Editing a nanobody against a helix-turn-helix regulator

The target is a helix-turn-helix transcriptional regulator from Pseudomonadota, or possibly one domain of it: MDTAECTGDKPCPLRELLSRLGDKWSLLTIMALAKAGENPCRFSELMRNINGISQRMLTTTLRHLERDGVISRRVYAEVPPRVEYALTERGRSLLIPVKSLVTWVEGNWPEIEKARNAFDASQ

The starting binder is a nanobody (VHH): EVQLVESGGGLVQTGGSLRLSCTASGSILDFLFMGWYRQVPGTQYELVAGIFLDGDTKYEDSVKGRFTISRDNAKNTLYLQMNSLKPEDTGMYYCAGEDVLTGASSWGQGTQVTVSS

The site on the target spans helices bearing Phe43, Ser44, Gln55, Thr59, Arg63 and Glu66, strands bearing Arg73, Val75 and Val83, and loop segments comprising Arg42 and Ala77 to Pro81. It thus offers both positive charges and nonpolar surfaces. Residues are numbered sequentially along each chain, without an antibody numbering scheme. All structures and changes in binding described here are computed, not measured.

In the first design, L53I/V100A/L101R is a predicted gain for binding over the starting nanobody. In CDR2, Ile53 grazes target Gln55 and Thr59 as leucine did. In CDR3, the smaller Ala100 still rests on target Phe43 and Gln55, while Arg101 stays at the margin, near target Ser44, Met47, Arg48 and Gln55. The backbone of binder Leu29 gains a hydrogen bond to target Gln55. The credit cannot be divided among the edits, and all three are carried forward as the running best.

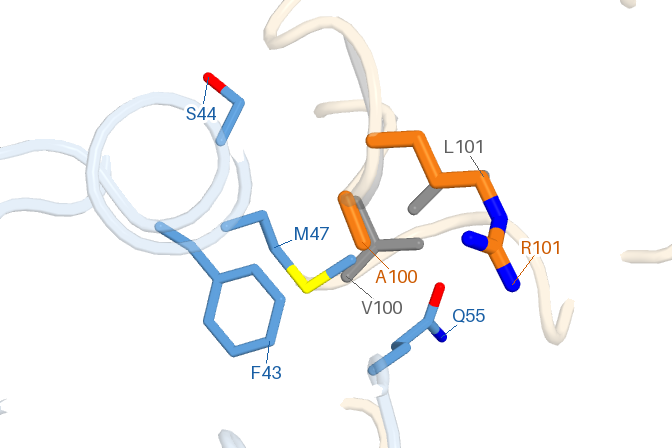
V100A and L101R beside target Phe43, Ser44, Met47 and Gln55, with old side chains gray, new ones orange and target residues blue. Throughout, dashed lines are the polar contacts of just the one model drawn; the text follows the consensus of the predictions, so the two can differ.

For the L32V variant, the predicted strength of binding grows greatly. This CDR1 position lies against target Phe43 and Val83, and valine keeps both contacts despite being shorter than leucine. Elsewhere, binder Ile53 settles against target Gln55, and binder Ala100 forms a main-chain hydrogen bond with target Ser44. The smaller side chain probably lets the neighbouring loops seat more closely, although binder Asp54 also comes near the like-charged target Glu66. L32V joins the running best.

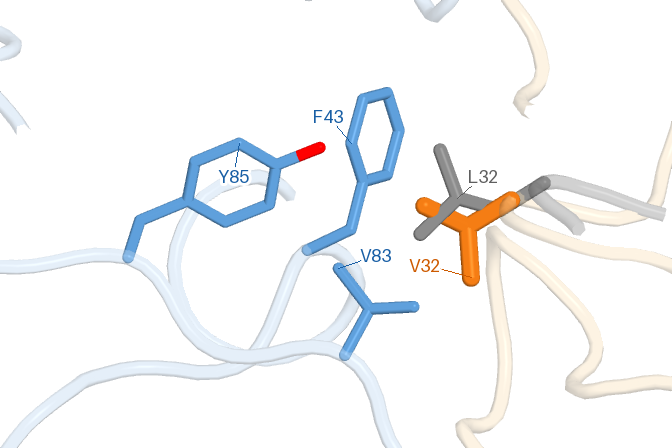
L32V with target Phe43, Val83 and Tyr85.

Introduced into this binder, D56L/E98M/R101K is a severe setback for predicted binding. In the running best, Asp56 of CDR2 forms a salt bridge with target Arg73, while Glu98 of CDR3 pairs with target Arg42 and hydrogen-bonds to the backbone of target Val83. The variant cannot be placed reliably on the target, so its contacts are unknown. Removing these acids from an arginine-rich site is a likelier cause than exchanging bases at the peripheral position 101, but the edits are not separated.

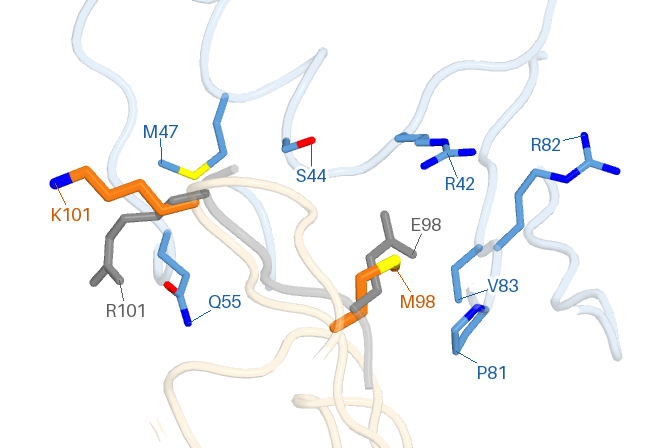
E98M and R101K with target residues including Arg42, Ser44, Gln55 and Val83.

In the presence of D54E, modelled binding to the target appears diminished. Asp54 of CDR2 forms salt bridges with both target Arg63 and Arg73. Glutamate keeps the Arg73 bridge and adds a hydrogen bond to target Tyr85, but touches Arg63 without pairing with its charge. The extra methylene seems to carry the carboxylate past the point where it can serve both arginines. Aspartate stays.

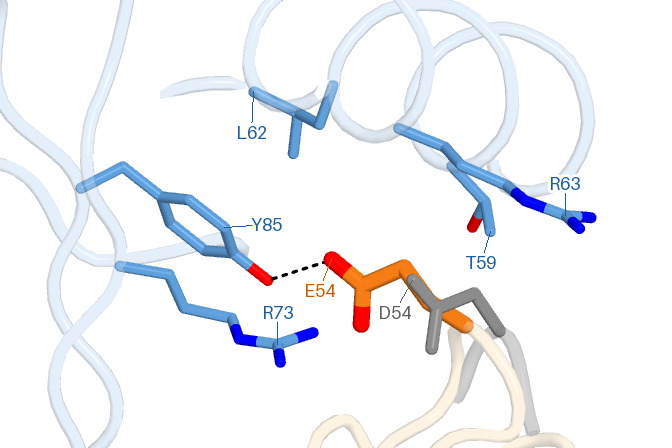
D54E with target Thr59, Leu62, Arg63, Arg73 and Tyr85.

Under the D56E/D99Q/T102Y variant, interaction with the target is expected to be disfavoured. Glu56 preserves the salt bridge to target Arg73 but brings its charge close to target Glu66. In CDR3, Gln99 gives up a faint contact with target Ser44, and Tyr102 merely brushes that serine. Framework Trp107 also leaves target Pro81. Repulsion at the longer acid is a plausible cost, though no single edit can be blamed, and none is kept.

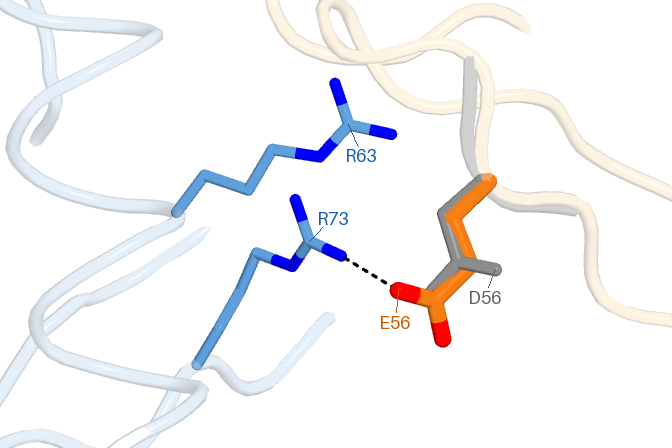
D56E with target Arg63 and Arg73.

Judged against the running best, the A96Y variant's predicted hold on the target is much looser. Ala96, at the base of CDR3, sits against target Pro81. Tyrosine keeps that contact and even adds a hydrogen bond to the proline's backbone. However, binder Val32 parts from target Val83, and the main-chain bond between binder Ala100 and target Ser44 is lost. The large ring probably props the surfaces apart, so that a local gain costs contacts elsewhere.

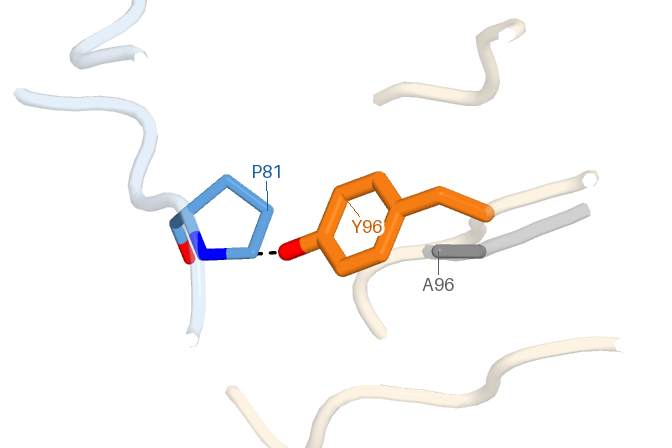
A96Y with target Pro81.

D99R is predicted to be binding-neutral. Asp99 in CDR3 only skims target Ser44, and arginine finds no lasting partner. Even a reversal of charge appears to matter little when the side chain is so weakly engaged. The running best is unchanged.

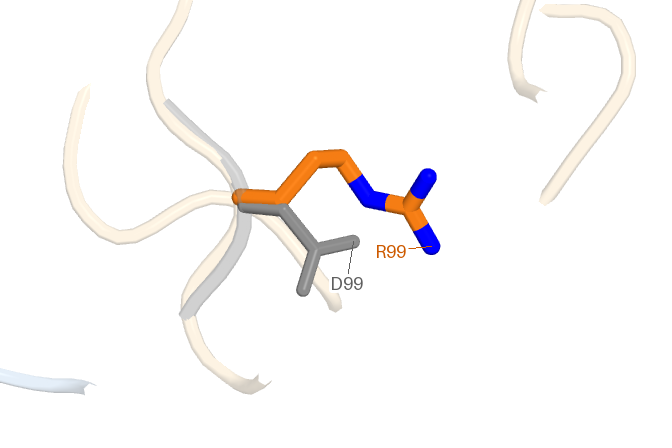
D99R, with no target residue near enough to be drawn.

For the T102N variant, the computed strength of binding persists. Thr102 of CDR3 lies at the fringe of target Ser44 and Arg48, and the similarly polar asparagine retains only the light touch on Ser44. Binder Ala100 loses its bond to target Ser44 and binder Trp107 its contact with target Pro81, which suggests that neither is decisive alone. The edit is not adopted.

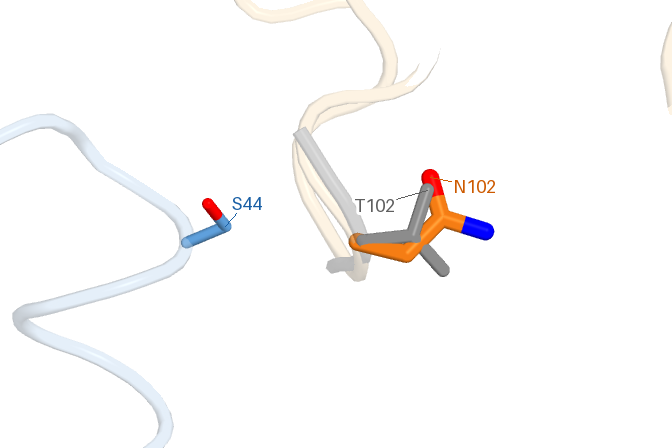
T102N with target Ser44.

Introduced into this binder, D54W is a major setback for predicted binding. Tryptophan spreads across target Thr59, Leu62, Arg63, Arg73 and Tyr85, but it cannot replace the salt bridges that aspartate makes with the arginines. Binder Val32 also loses touch with target Val83. Broader contact apparently does not compensate for leaving those positive charges without this partner.

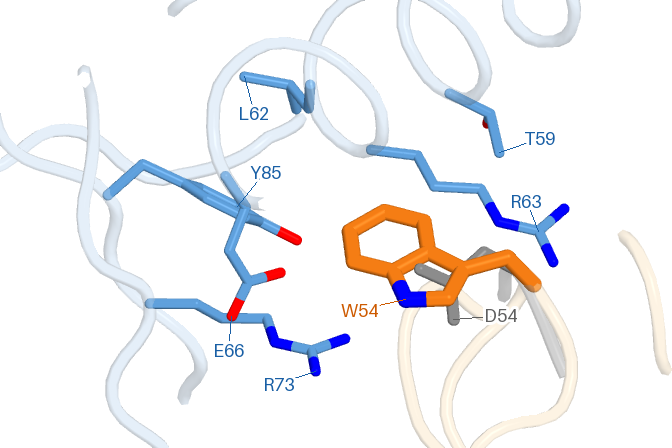
D54W with target residues including Thr59, Leu62, Arg63, Arg73 and Tyr85.

In the presence of F52T, predicted binding appears diminished. Phe52 of CDR2 lies across target Arg73, Val75 and Val83. Threonine trades that packing for a hydrogen bond to Arg73, while binder Glu98 picks up a contact with target Arg82. A small polar side chain presumably leaves the valines poorly covered, and phenylalanine is retained.

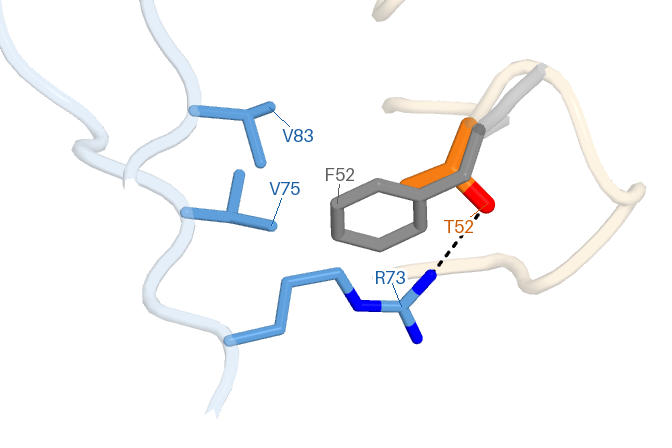
F52T with target Arg73, Val75 and Val83.

Under the E98H variant, interaction with the target is expected to be strongly disfavoured. No dependable bound arrangement emerges once Glu98 is replaced. Histidine is mostly uncharged at neutral pH and is unlikely to reproduce a carboxylate's pairing with target Arg42. Because this edit is made alone, it points to the glutamate, with its additional bond to the backbone of target Val83, as an anchor of the complex.

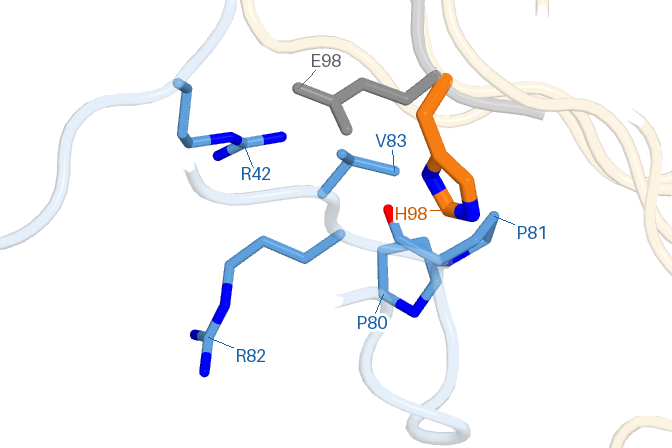
E98H, with the variant laid onto the earlier design's pose, beside target Arg42, Pro80, Pro81, Arg82 and Val83.

Judged against the running best, the S105G variant's modelled hold on the target is firmer. Ser105 of CDR3 presses on target Pro80, whereas glycine hardly reaches it. Framework Tyr37 now lies against target Glu78 and hydrogen-bonds to its backbone, while binder Ala96 and Trp107 release target Pro81. Removing the side chain may allow the target's proline-rich loop to settle differently against the framework. S105G is carried into the running best.

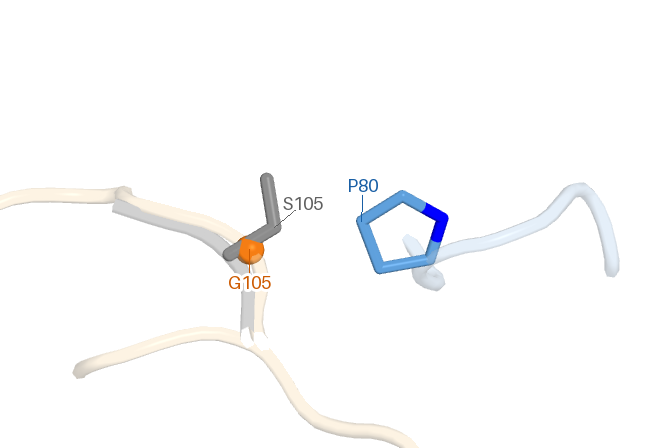
S105G with target Pro80.

I53W/K58E/E98W is a heavy predicted loss for binding. Previously, binder Ile53 touched target Phe43, Gln55 and Thr59, Lys58 of CDR2 rested on target Val75, and binder Glu98 paired with target Arg42. Now the nanobody docks elsewhere. Its Trp53 meets target Met31, Ala34, Lys35, Leu95 and Lys99, its Trp98 meets target Leu27, Met31 and Val102, and its Glu58 scarcely reaches target Thr103. Loss of the Glu98 anchor could account for the move, though the other edits may contribute.

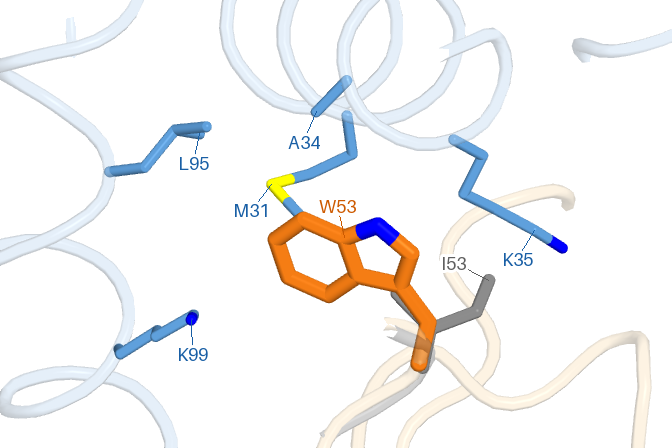
I53W, with the old binder laid onto the new pose, beside target Met31, Ala34, Lys35, Leu95 and Lys99.

For the E98R/A100V/G105D variant, the predicted strength of binding shrinks sharply. No trustworthy complex is obtained. Arginine at binder position 98 would face target Arg42 with a like charge, and the other edits add bulk beside target Phe43 and Pro80. The result agrees with a need for Glu98, without showing what each edit costs.

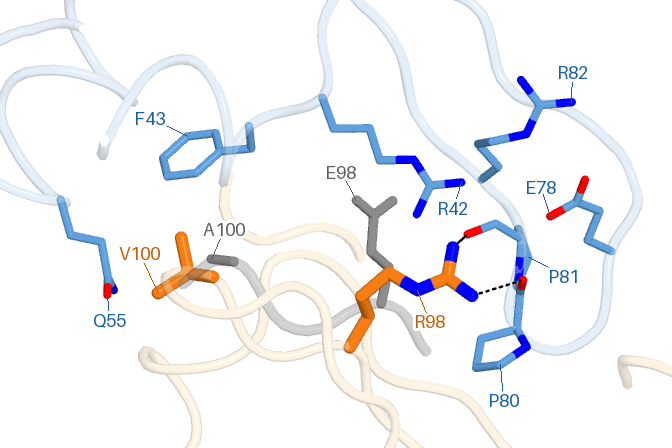
E98R and A100V with target residues including Arg42, Phe43, Gln55 and Pro81.

Introduced into this binder, D54L is a large setback for computed binding. Leucine, close to aspartate in shape but uncharged, touches target Thr59 and Arg63 and forms no salt bridge. Binder Ile53 slips off target Phe43, and new contacts of binder Leu47 with target Val75 and binder Glu98 with target Pro81 do not make up the difference. Taken with D54E and D54W, this suggests that charge matters most at this position, and that reach matters too.

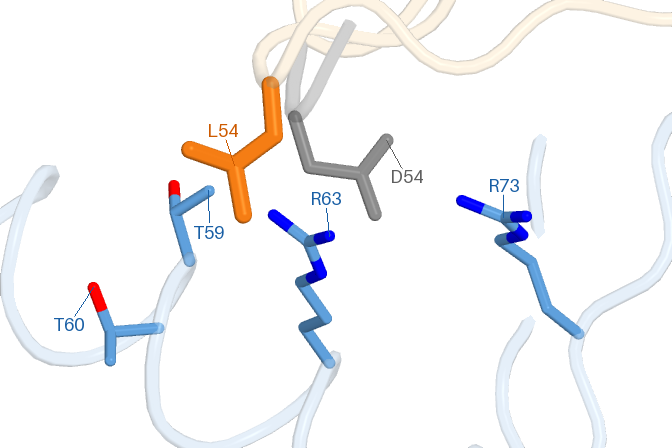
D54L with target Thr59, Thr60, Arg63 and Arg73.

In the presence of S106H, predicted binding appears unaffected. Serine and histidine at this CDR3 position both make only glancing contact with target Pro80, so the larger ring probably has room without having anything to grip. Serine is kept.

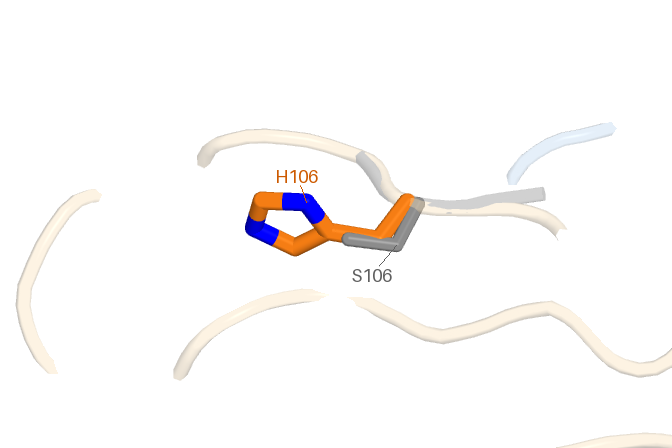
S106H, with no target residue close enough to be drawn.

Under the F52L/I53L/G105S variant, interaction with the target is predicted to be disfavoured. Binder Leu52 reaches the same target residues as phenylalanine, Arg73, Val75 and Val83, but binder Leu53 keeps Gln55 while losing Phe43 and Thr59 on the target. Binder Ser105, Ala96 and Trp107 all touch target Pro81, and framework Leu47 gains a main-chain bond with target Ala77. Meanwhile binder Tyr37 loses its bond to target Glu78, and binder Val32 leaves target Val83. Restoring serine reverses an earlier gain and may explain the result, although the CDR2 edits could share the blame.

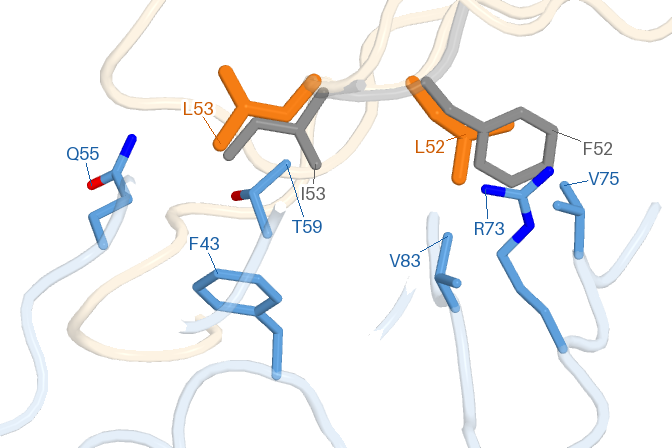
F52L and I53L with target Phe43, Gln55, Thr59, Arg73, Val75 and Val83.

Judged against the running best, the G103R variant's predicted hold on the target is neither firmer nor looser. Gly103 of CDR3 hydrogen-bonds through its backbone to target Arg42. Arginine instead packs against that residue and forms a salt bridge with target Glu45, while approaching the positive charges of target Arg42 and Arg48. Attraction and repulsion may roughly cancel, and glycine remains.

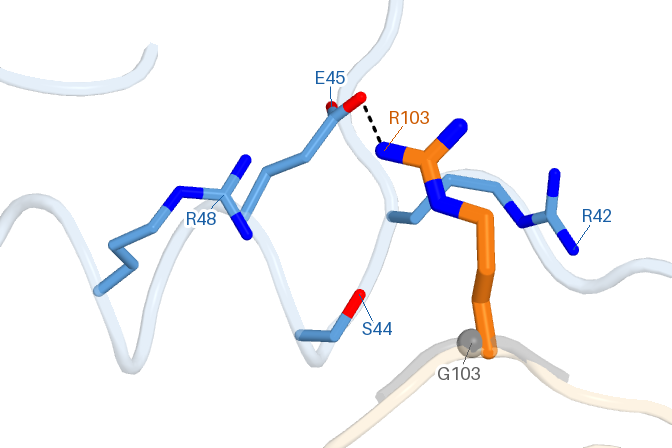
G103R with target Arg42, Ser44, Glu45 and Arg48.

The best design overall carries L32V/L53I/V100A/L101R/S105G. It has a confidently modelled interface and is predicted to bind far better than the starting nanobody. Its sequence is: EVQLVESGGGLVQTGGSLRLSCTASGSILDFVFMGWYRQVPGTQYELVAGIFIDGDTKYEDSVKGRFTISRDNAKNTLYLQMNSLKPEDTGMYYCAGEDARTGAGSWGQGTQVTVSS

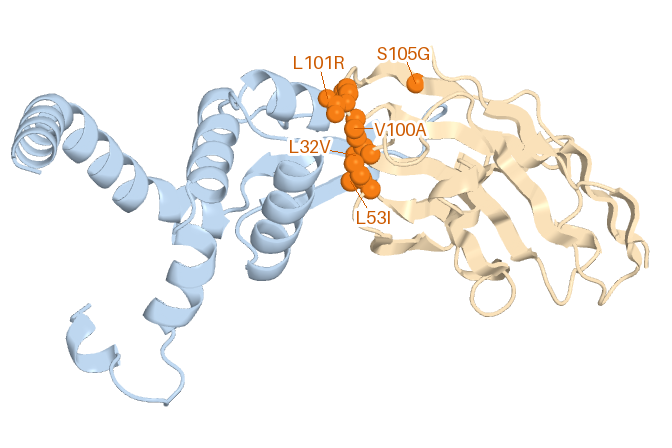
The whole final complex, with the target pale blue, the binder pale orange and the side chains that differ from the start as orange spheres.

For this target, the predictions favour a binder that meets its arginines with well-placed acids. Binder Glu98 pairs with target Arg42 and the backbone of Val83, while the short binder Asp54 bridges target Arg63 and Arg73. Binder Asp56 supports the same arginines, though it is never edited alone. The nonpolar part of the site suits a large hydrophobic side chain such as binder Phe52 over target Val75 and Val83, and a compact one such as binder Val32 against target Phe43 and Val83. Binder Ile53 and Ala100 complete the packing on target Phe43, although their individual worth is unresolved.

Around the target's loop from Ala77 to Pro81, the predictions favour small binder residues, Ala96 and Gly105, with framework Tyr37, Tyr45, Leu47 and Trp107 supplying the contact. The single edits at binder positions 99, 102, 103 and 106 make little predicted difference. The changes to avoid are replacing Glu98, lengthening or neutralizing Asp54, making position 52 small and polar, and adding bulk at position 96, even when the new side chain offers a hydrogen bond of its own.